Q: The target is a bacterial peptide chain release factor domain-containing protein, with this sequence: MLDKLQTIEKRYTQLQEQSIDPATMADMTKYIAINKELSGLKEVYDLAVAYRKCRGQIDEAKEIINNESDKDMVEMAEEELSTAEEELPDLEQKIKIALLPKDPNDDKDIYLEIRPAAGGDEA

The starting nanobody, numbered sequentially like the target, is: QVQLVESGGALVQPGGSLRLSCAASGFTVSTRAMRWYRQAPGKEREWVAGMLGTTGKTSYEDSVKGRFTISRDDARNTVYLQMNSLKPEDTAVYYCNVRFGGDYWGQGTQVTVSS

A: All structures and binding outcomes here are computational predictions, and none has been measured.

Q: What does K57R/R99Y, in the binder's CDR2 and CDR3, do?

A: It is predicted to bind better and becomes the running best. Arg57 keeps the lysine's contact with target Met76 and its salt bridges to Glu79 and Glu80. Tyr99 gives up the arginine's hydrogen bond to target Ser69, but lies against Glu63 and Asn67 and hydrogen-bonds to the latter. The ring's broader contact may help, though the mutations are not separated.

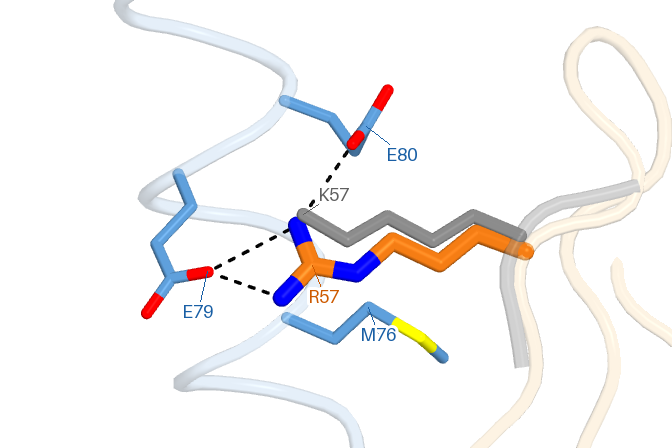
K57R is shown beside target Met76, Glu79 and Glu80, with the old side chain gray, the new one orange and target residues blue. The close-ups each come from a single predicted structure, whose polar contacts are dashed; the description keeps to bonds found in a majority of the models.

Q: What about adding G53A/T54I in CDR2?

A: Predicted binding is stronger, so both mutations carry forward. Both positions keep their backbone hydrogen bonds to target Glu60. Ile54 lacks the threonine's hydroxyl bond to Glu60, but reaches target Lys53 as well as Gly56 and Gln57. Alanine, less flexible than glycine, might steady the loop.

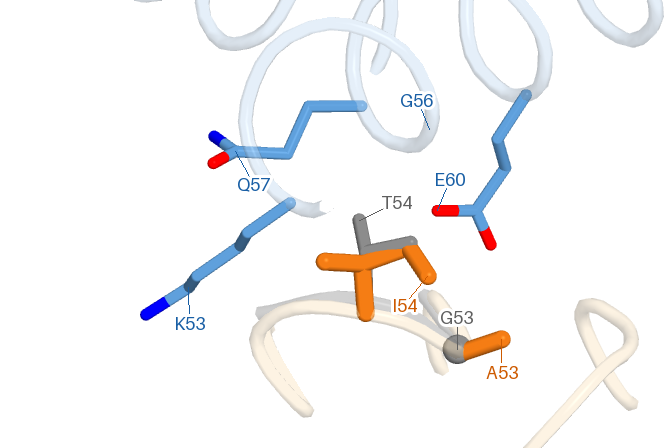
T54I and G53A appear with target Lys53, Gly56, Gln57 and Glu60.

Q: How does G50A/T55S, also in CDR2, fare?

A: This variant is predicted to bind better and takes over as the running best. Gly50 hardly reached target Met73 and Met76, whereas alanine's methyl group meets both, plausibly filling a small hydrophobic gap. Ser55 retains the threonine's contact with target Gln57 and hydrogen bond to Glu80. Nearby, binder Arg57 loses its salt bridge to target Glu79 and gains a hydrogen bond to Thr83.

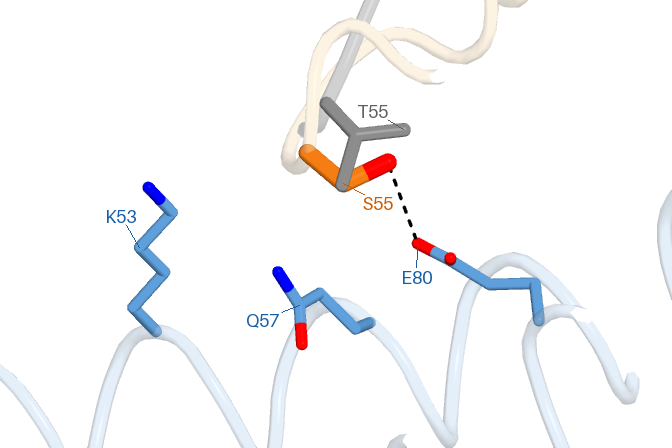
T55S is drawn with target Lys53, Gln57 and Glu80.

Q: What happens with A50L/A53D in the same loop?

A: Predicted binding is far weaker, with no reliable pose, so neither mutation is kept. Leucine may be too large for the space Ala50 fills against the target's methionines. Aspartate brings a negative charge to where the binder's backbone bonds to target Glu60, so repulsion is another possible cause.

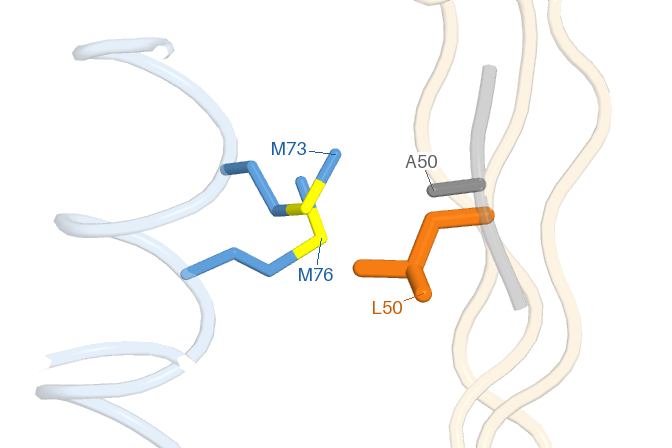
A50L is shown with target Met73 and Met76.

Q: And I54V/G102E, in CDR2 and CDR3?

A: Predicted binding is about the same, and the running best stands. Val54 covers target Lys53, Gly56 and Gln57 as isoleucine does, touches Glu60 and keeps the backbone bond to it. A smaller branched side chain seems sufficient. Binder position 102 has no lasting target contact as glycine or glutamate.

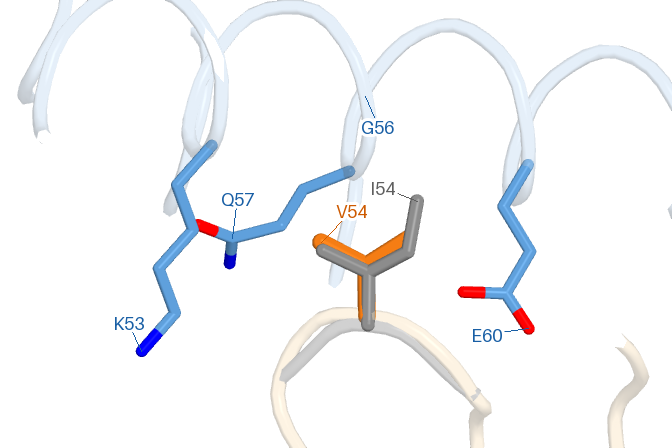
I54V appears among target Lys53, Gly56, Gln57 and Glu60.

Q: What comes of L52Y/S55F in CDR2?

A: It is predicted to bind far worse and is dropped, with no dependable pose. In the running best, Leu52 nestles against target Glu60, Met76 and Glu80, while Ser55 hydrogen-bonds to Glu80. Either ring could crowd this area, and phenylalanine has no hydroxyl for that bond.

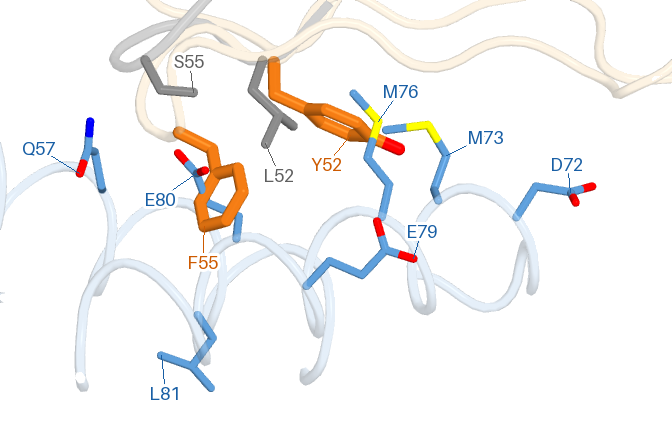
S55F and L52Y are laid onto the earlier design's pose, with target Gln57, Asp72, Met73, Met76, Glu79, Glu80 and Leu81.

Q: How about A33F/L52S, in CDR1 and CDR2?

A: Predicted binding is weaker, so the running best stays. Ala33 only grazed the target, while Phe33 reaches target Glu60, Ile64, Met76, Ala77 and Glu80. Ser52 loses the leucine's contact with Glu60. The pose shifts, breaking binder Arg32's salt bridge to target Glu63 and binder Tyr37's hydrogen bond to target Asp70. The ring's new contacts apparently come at the expense of the wider fit.

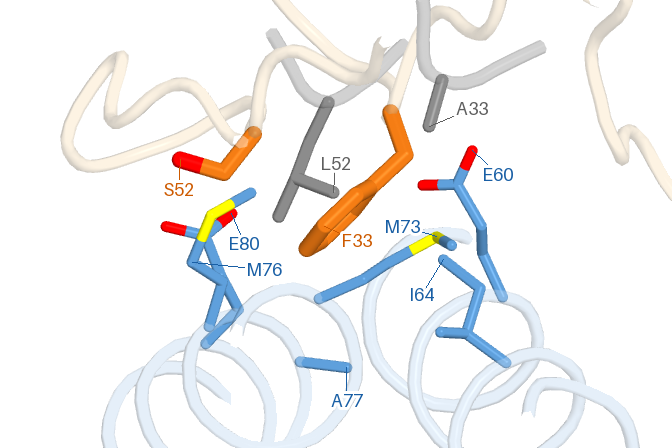
A33F and L52S are shown with target Glu60, Ile64, Met73, Met76, Ala77 and Glu80.

Q: What does R32K/F100I, in CDR1 and CDR3, change?

A: It leaves predicted binding roughly level and is not adopted. Lys32 fails to keep the arginine's salt bridge to target Glu63, and position 100 has no steady target contact either way. That salt bridge therefore looks dispensable.

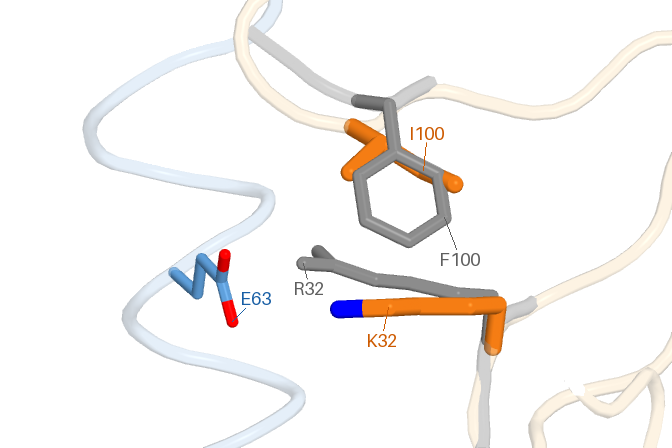
R32K and F100I are drawn with target Glu63.

Q: What is the result of R35K/A50Y, in CDR1 and CDR2?

A: The variant is predicted to bind far worse and is set aside. Lys35 preserves the salt bridge to target Glu68 and the contact with Met73 that Arg35 makes. Tyr50 still touches both methionines and adds a hydrogen bond to Met73's backbone. However, binder Arg57 loses its hydrogen bond to target Thr83, and binder Tyr99 its bond to target Asn67's backbone. A large ring may wedge the surfaces apart, though the lysine could also contribute.

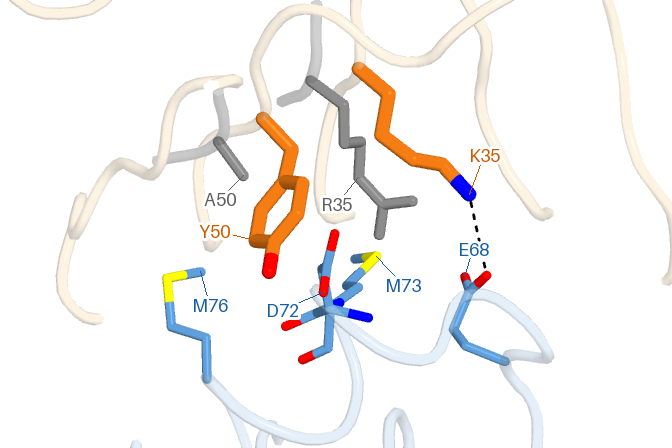
A50Y and R35K appear with target Glu68, Asp72, Met73 and Met76.

Q: And R35L/S59M, again in CDR1 and CDR2?

A: Predicted binding is much weaker and no convincing pose emerges, so the running best holds. Leucine cannot replace Arg35's salt bridge to target Glu68. Methionine also adds bulk where Ser59 touches target Met76, so the cause remains uncertain.

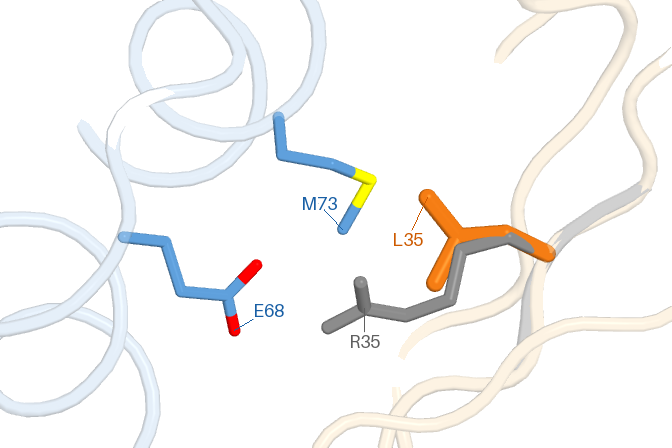
R35L is laid onto the earlier design's pose, with target Glu68 and Met73.

Q: How does R32H/R35N in CDR1 turn out?

A: This pair is predicted to bind far worse and is discarded. His32 loses the salt bridge to target Glu63. Asn35 still touches target Met73 but loses the bridge to Glu68, and binder Trp47 slips off Met73. Since the Glu63 bridge seemed dispensable with R32K, the short, neutral side chain at 35 is the likelier cause.

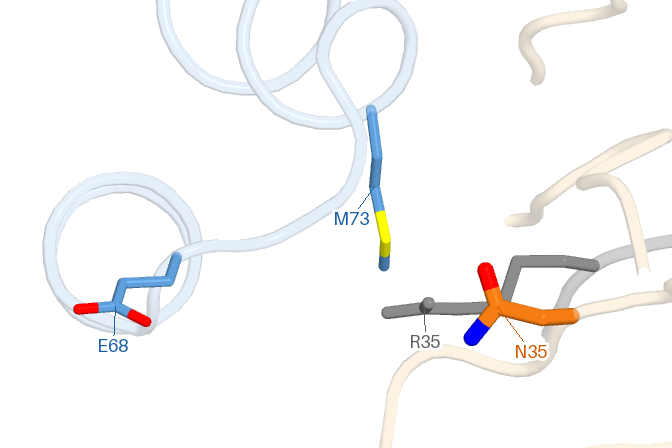
R35N is shown beside target Glu68 and Met73.

Q: What about R32Y/Y99R, in CDR1 and CDR3?

A: Predicted binding is weaker, and neither mutation carries forward. Tyr32 makes no steady contact in place of the bridge to target Glu63. Arg99 touches target Glu68 but gives up the tyrosine's contact and hydrogen bond with Asn67. This fits a preference for a ring at 99, without isolating it.

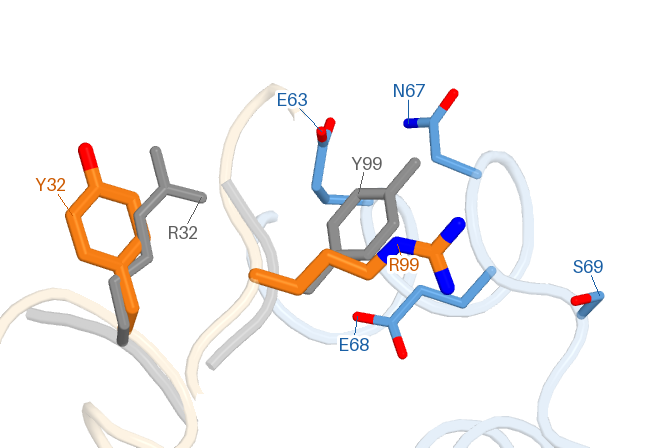
Y99R and R32Y are drawn with target Glu63, Asn67, Glu68 and Ser69.

Q: What does A33L/S55T, in CDR1 and CDR2, do?

A: It is predicted to bind much worse, lacks a reliable pose and is dropped. Threonine at 55 hydrogen-bonded to target Glu80 in earlier designs, just as serine does, so suspicion falls more on Leu33. Ala33 sits just off target Glu60, Ile64 and Met73, and a larger group may not fit there with Leu52 still in place.

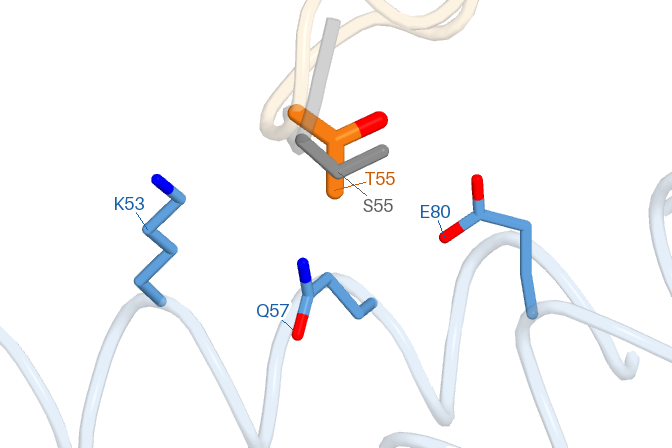
S55T appears with target Lys53, Gln57 and Glu80.

Q: How does S59K/Y99H, in CDR2 and CDR3, compare?

A: Predicted binding is essentially unchanged, so the running best remains. Lys59 keeps the serine's contact with target Met76 and adds salt bridges to Glu75 and Glu79, suiting this acidic patch. His99 touches target Glu68 but loses Asn67. A gain and a loss may cancel, or both may matter little.

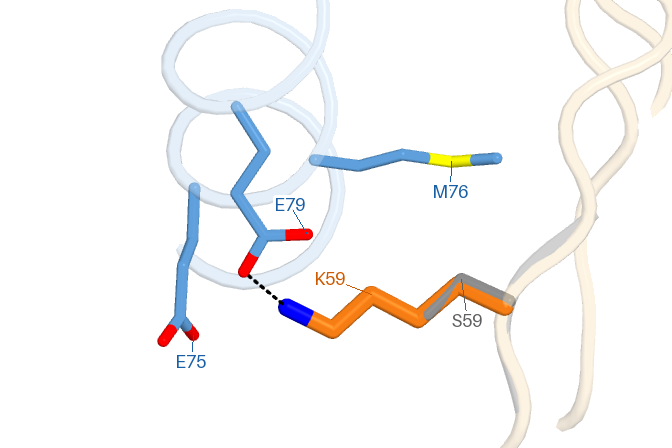
S59K is shown with target Glu75, Met76 and Glu79.

Q: And I54T/G102E, in CDR2 and CDR3?

A: The variant is predicted to bind about equally well and is not taken forward. Thr54 keeps the contacts with target Lys53, Gly56 and Gln57 and restores the side-chain hydrogen bond to Glu60. Glu102 again has no steady target contact. This hints that Ala53 mattered more than Ile54 in their joint gain, although the surrounding mutations differ.

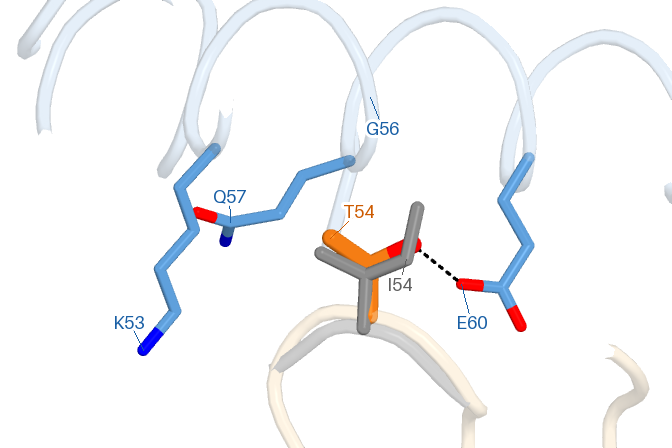
I54T is drawn among target Lys53, Gly56, Gln57 and Glu60.

Q: What happens with L52Y/Y99K, in CDR2 and CDR3?

A: Predicted binding is far weaker, with no trustworthy pose, and the pair is rejected. Lysine removes the ring that lay against target Asn67 and Glu68, but arginine and histidine at 99 both allowed a pose. Tyr52 is common to this variant and L52Y/S55F, suggesting that it overfills leucine's place among target Glu60, Met76 and Glu80.

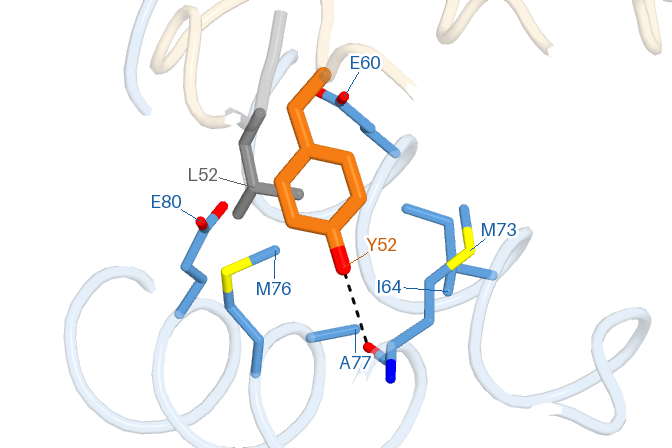
L52Y appears with target Glu60, Ile64, Met73, Met76, Ala77 and Glu80.

Q: What about I54H/S59L in CDR2?

A: It is predicted to bind far worse, leaving the running best in place. His54 keeps the backbone bond to target Glu60 but loses Lys53, while Leu59 spreads from target Met76 onto Asp72 and Met73. Binder Tyr37 loses its hydrogen bond to target Asp70, and binder Ala50 its contact with Met76. Other contacts form, however, so the size of the drop is not clearly explained.

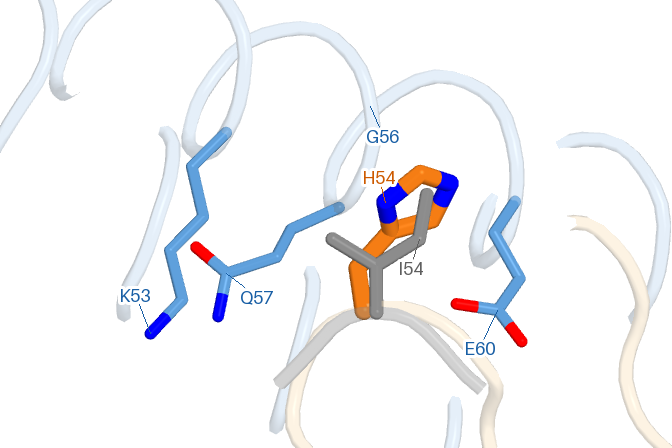
I54H is shown with target Lys53, Gly56, Gln57 and Glu60.

Q: Which design is best overall?

A: The one carrying G50A/G53A/T54I/T55S/K57R/R99Y, which is predicted to bind far better than the start, with a confidently modelled interface. Its sequence is: QVQLVESGGALVQPGGSLRLSCAASGFTVSTRAMRWYRQAPGKEREWVAAMLAISGRTSYEDSVKGRFTISRDDARNTVYLQMNSLKPEDTAVYYCNVYFGGDYWGQGTQVTVSS

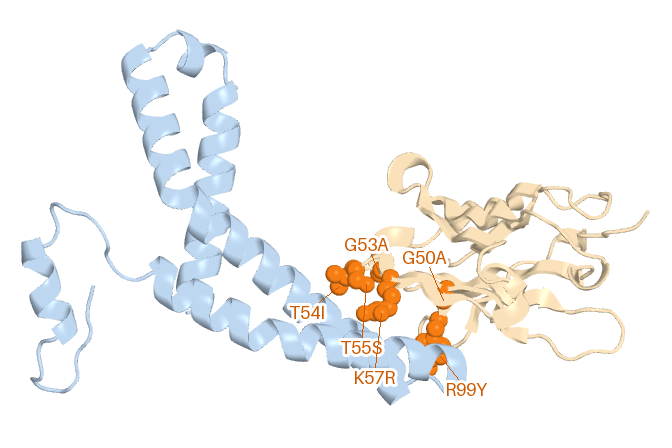
The whole final complex shows the target in pale blue, the binder in pale orange and side chains that differ from the start as orange spheres.

Q: What does this target want from a binder?

A: The predictions favor a snug hydrophobic fit over target Met73 and Met76, surrounded by partners for its acidic residues. On the binder, that means a small alanine at 50, leucine at 52 and framework Trp47. Around them, the favored design has Arg35 paired with target Glu68, Arg57 with Glu80, and framework Tyr37 hydrogen-bonded to Asp70. The backbone at 53 and 54 bonds to target Glu60, with alanine at 53 and isoleucine, valine or threonine at 54. A small hydroxyl side chain at 55 serves target Glu80, and tyrosine at 99 suits Asn67 and Glu68.

Binder positions 32, 100 and 102 look more forgiving, and 59 appears to accept serine or lysine. The predictions disfavor bulk at 33 and 50, aromatic rings at 52 and 55, replacing Arg35, aspartate at 53, histidine at 54 and larger hydrophobic groups at 59. Every mutation came paired with another, so these preferences are inferences, best supported where different pairings agree, as at 35, 50 and 52.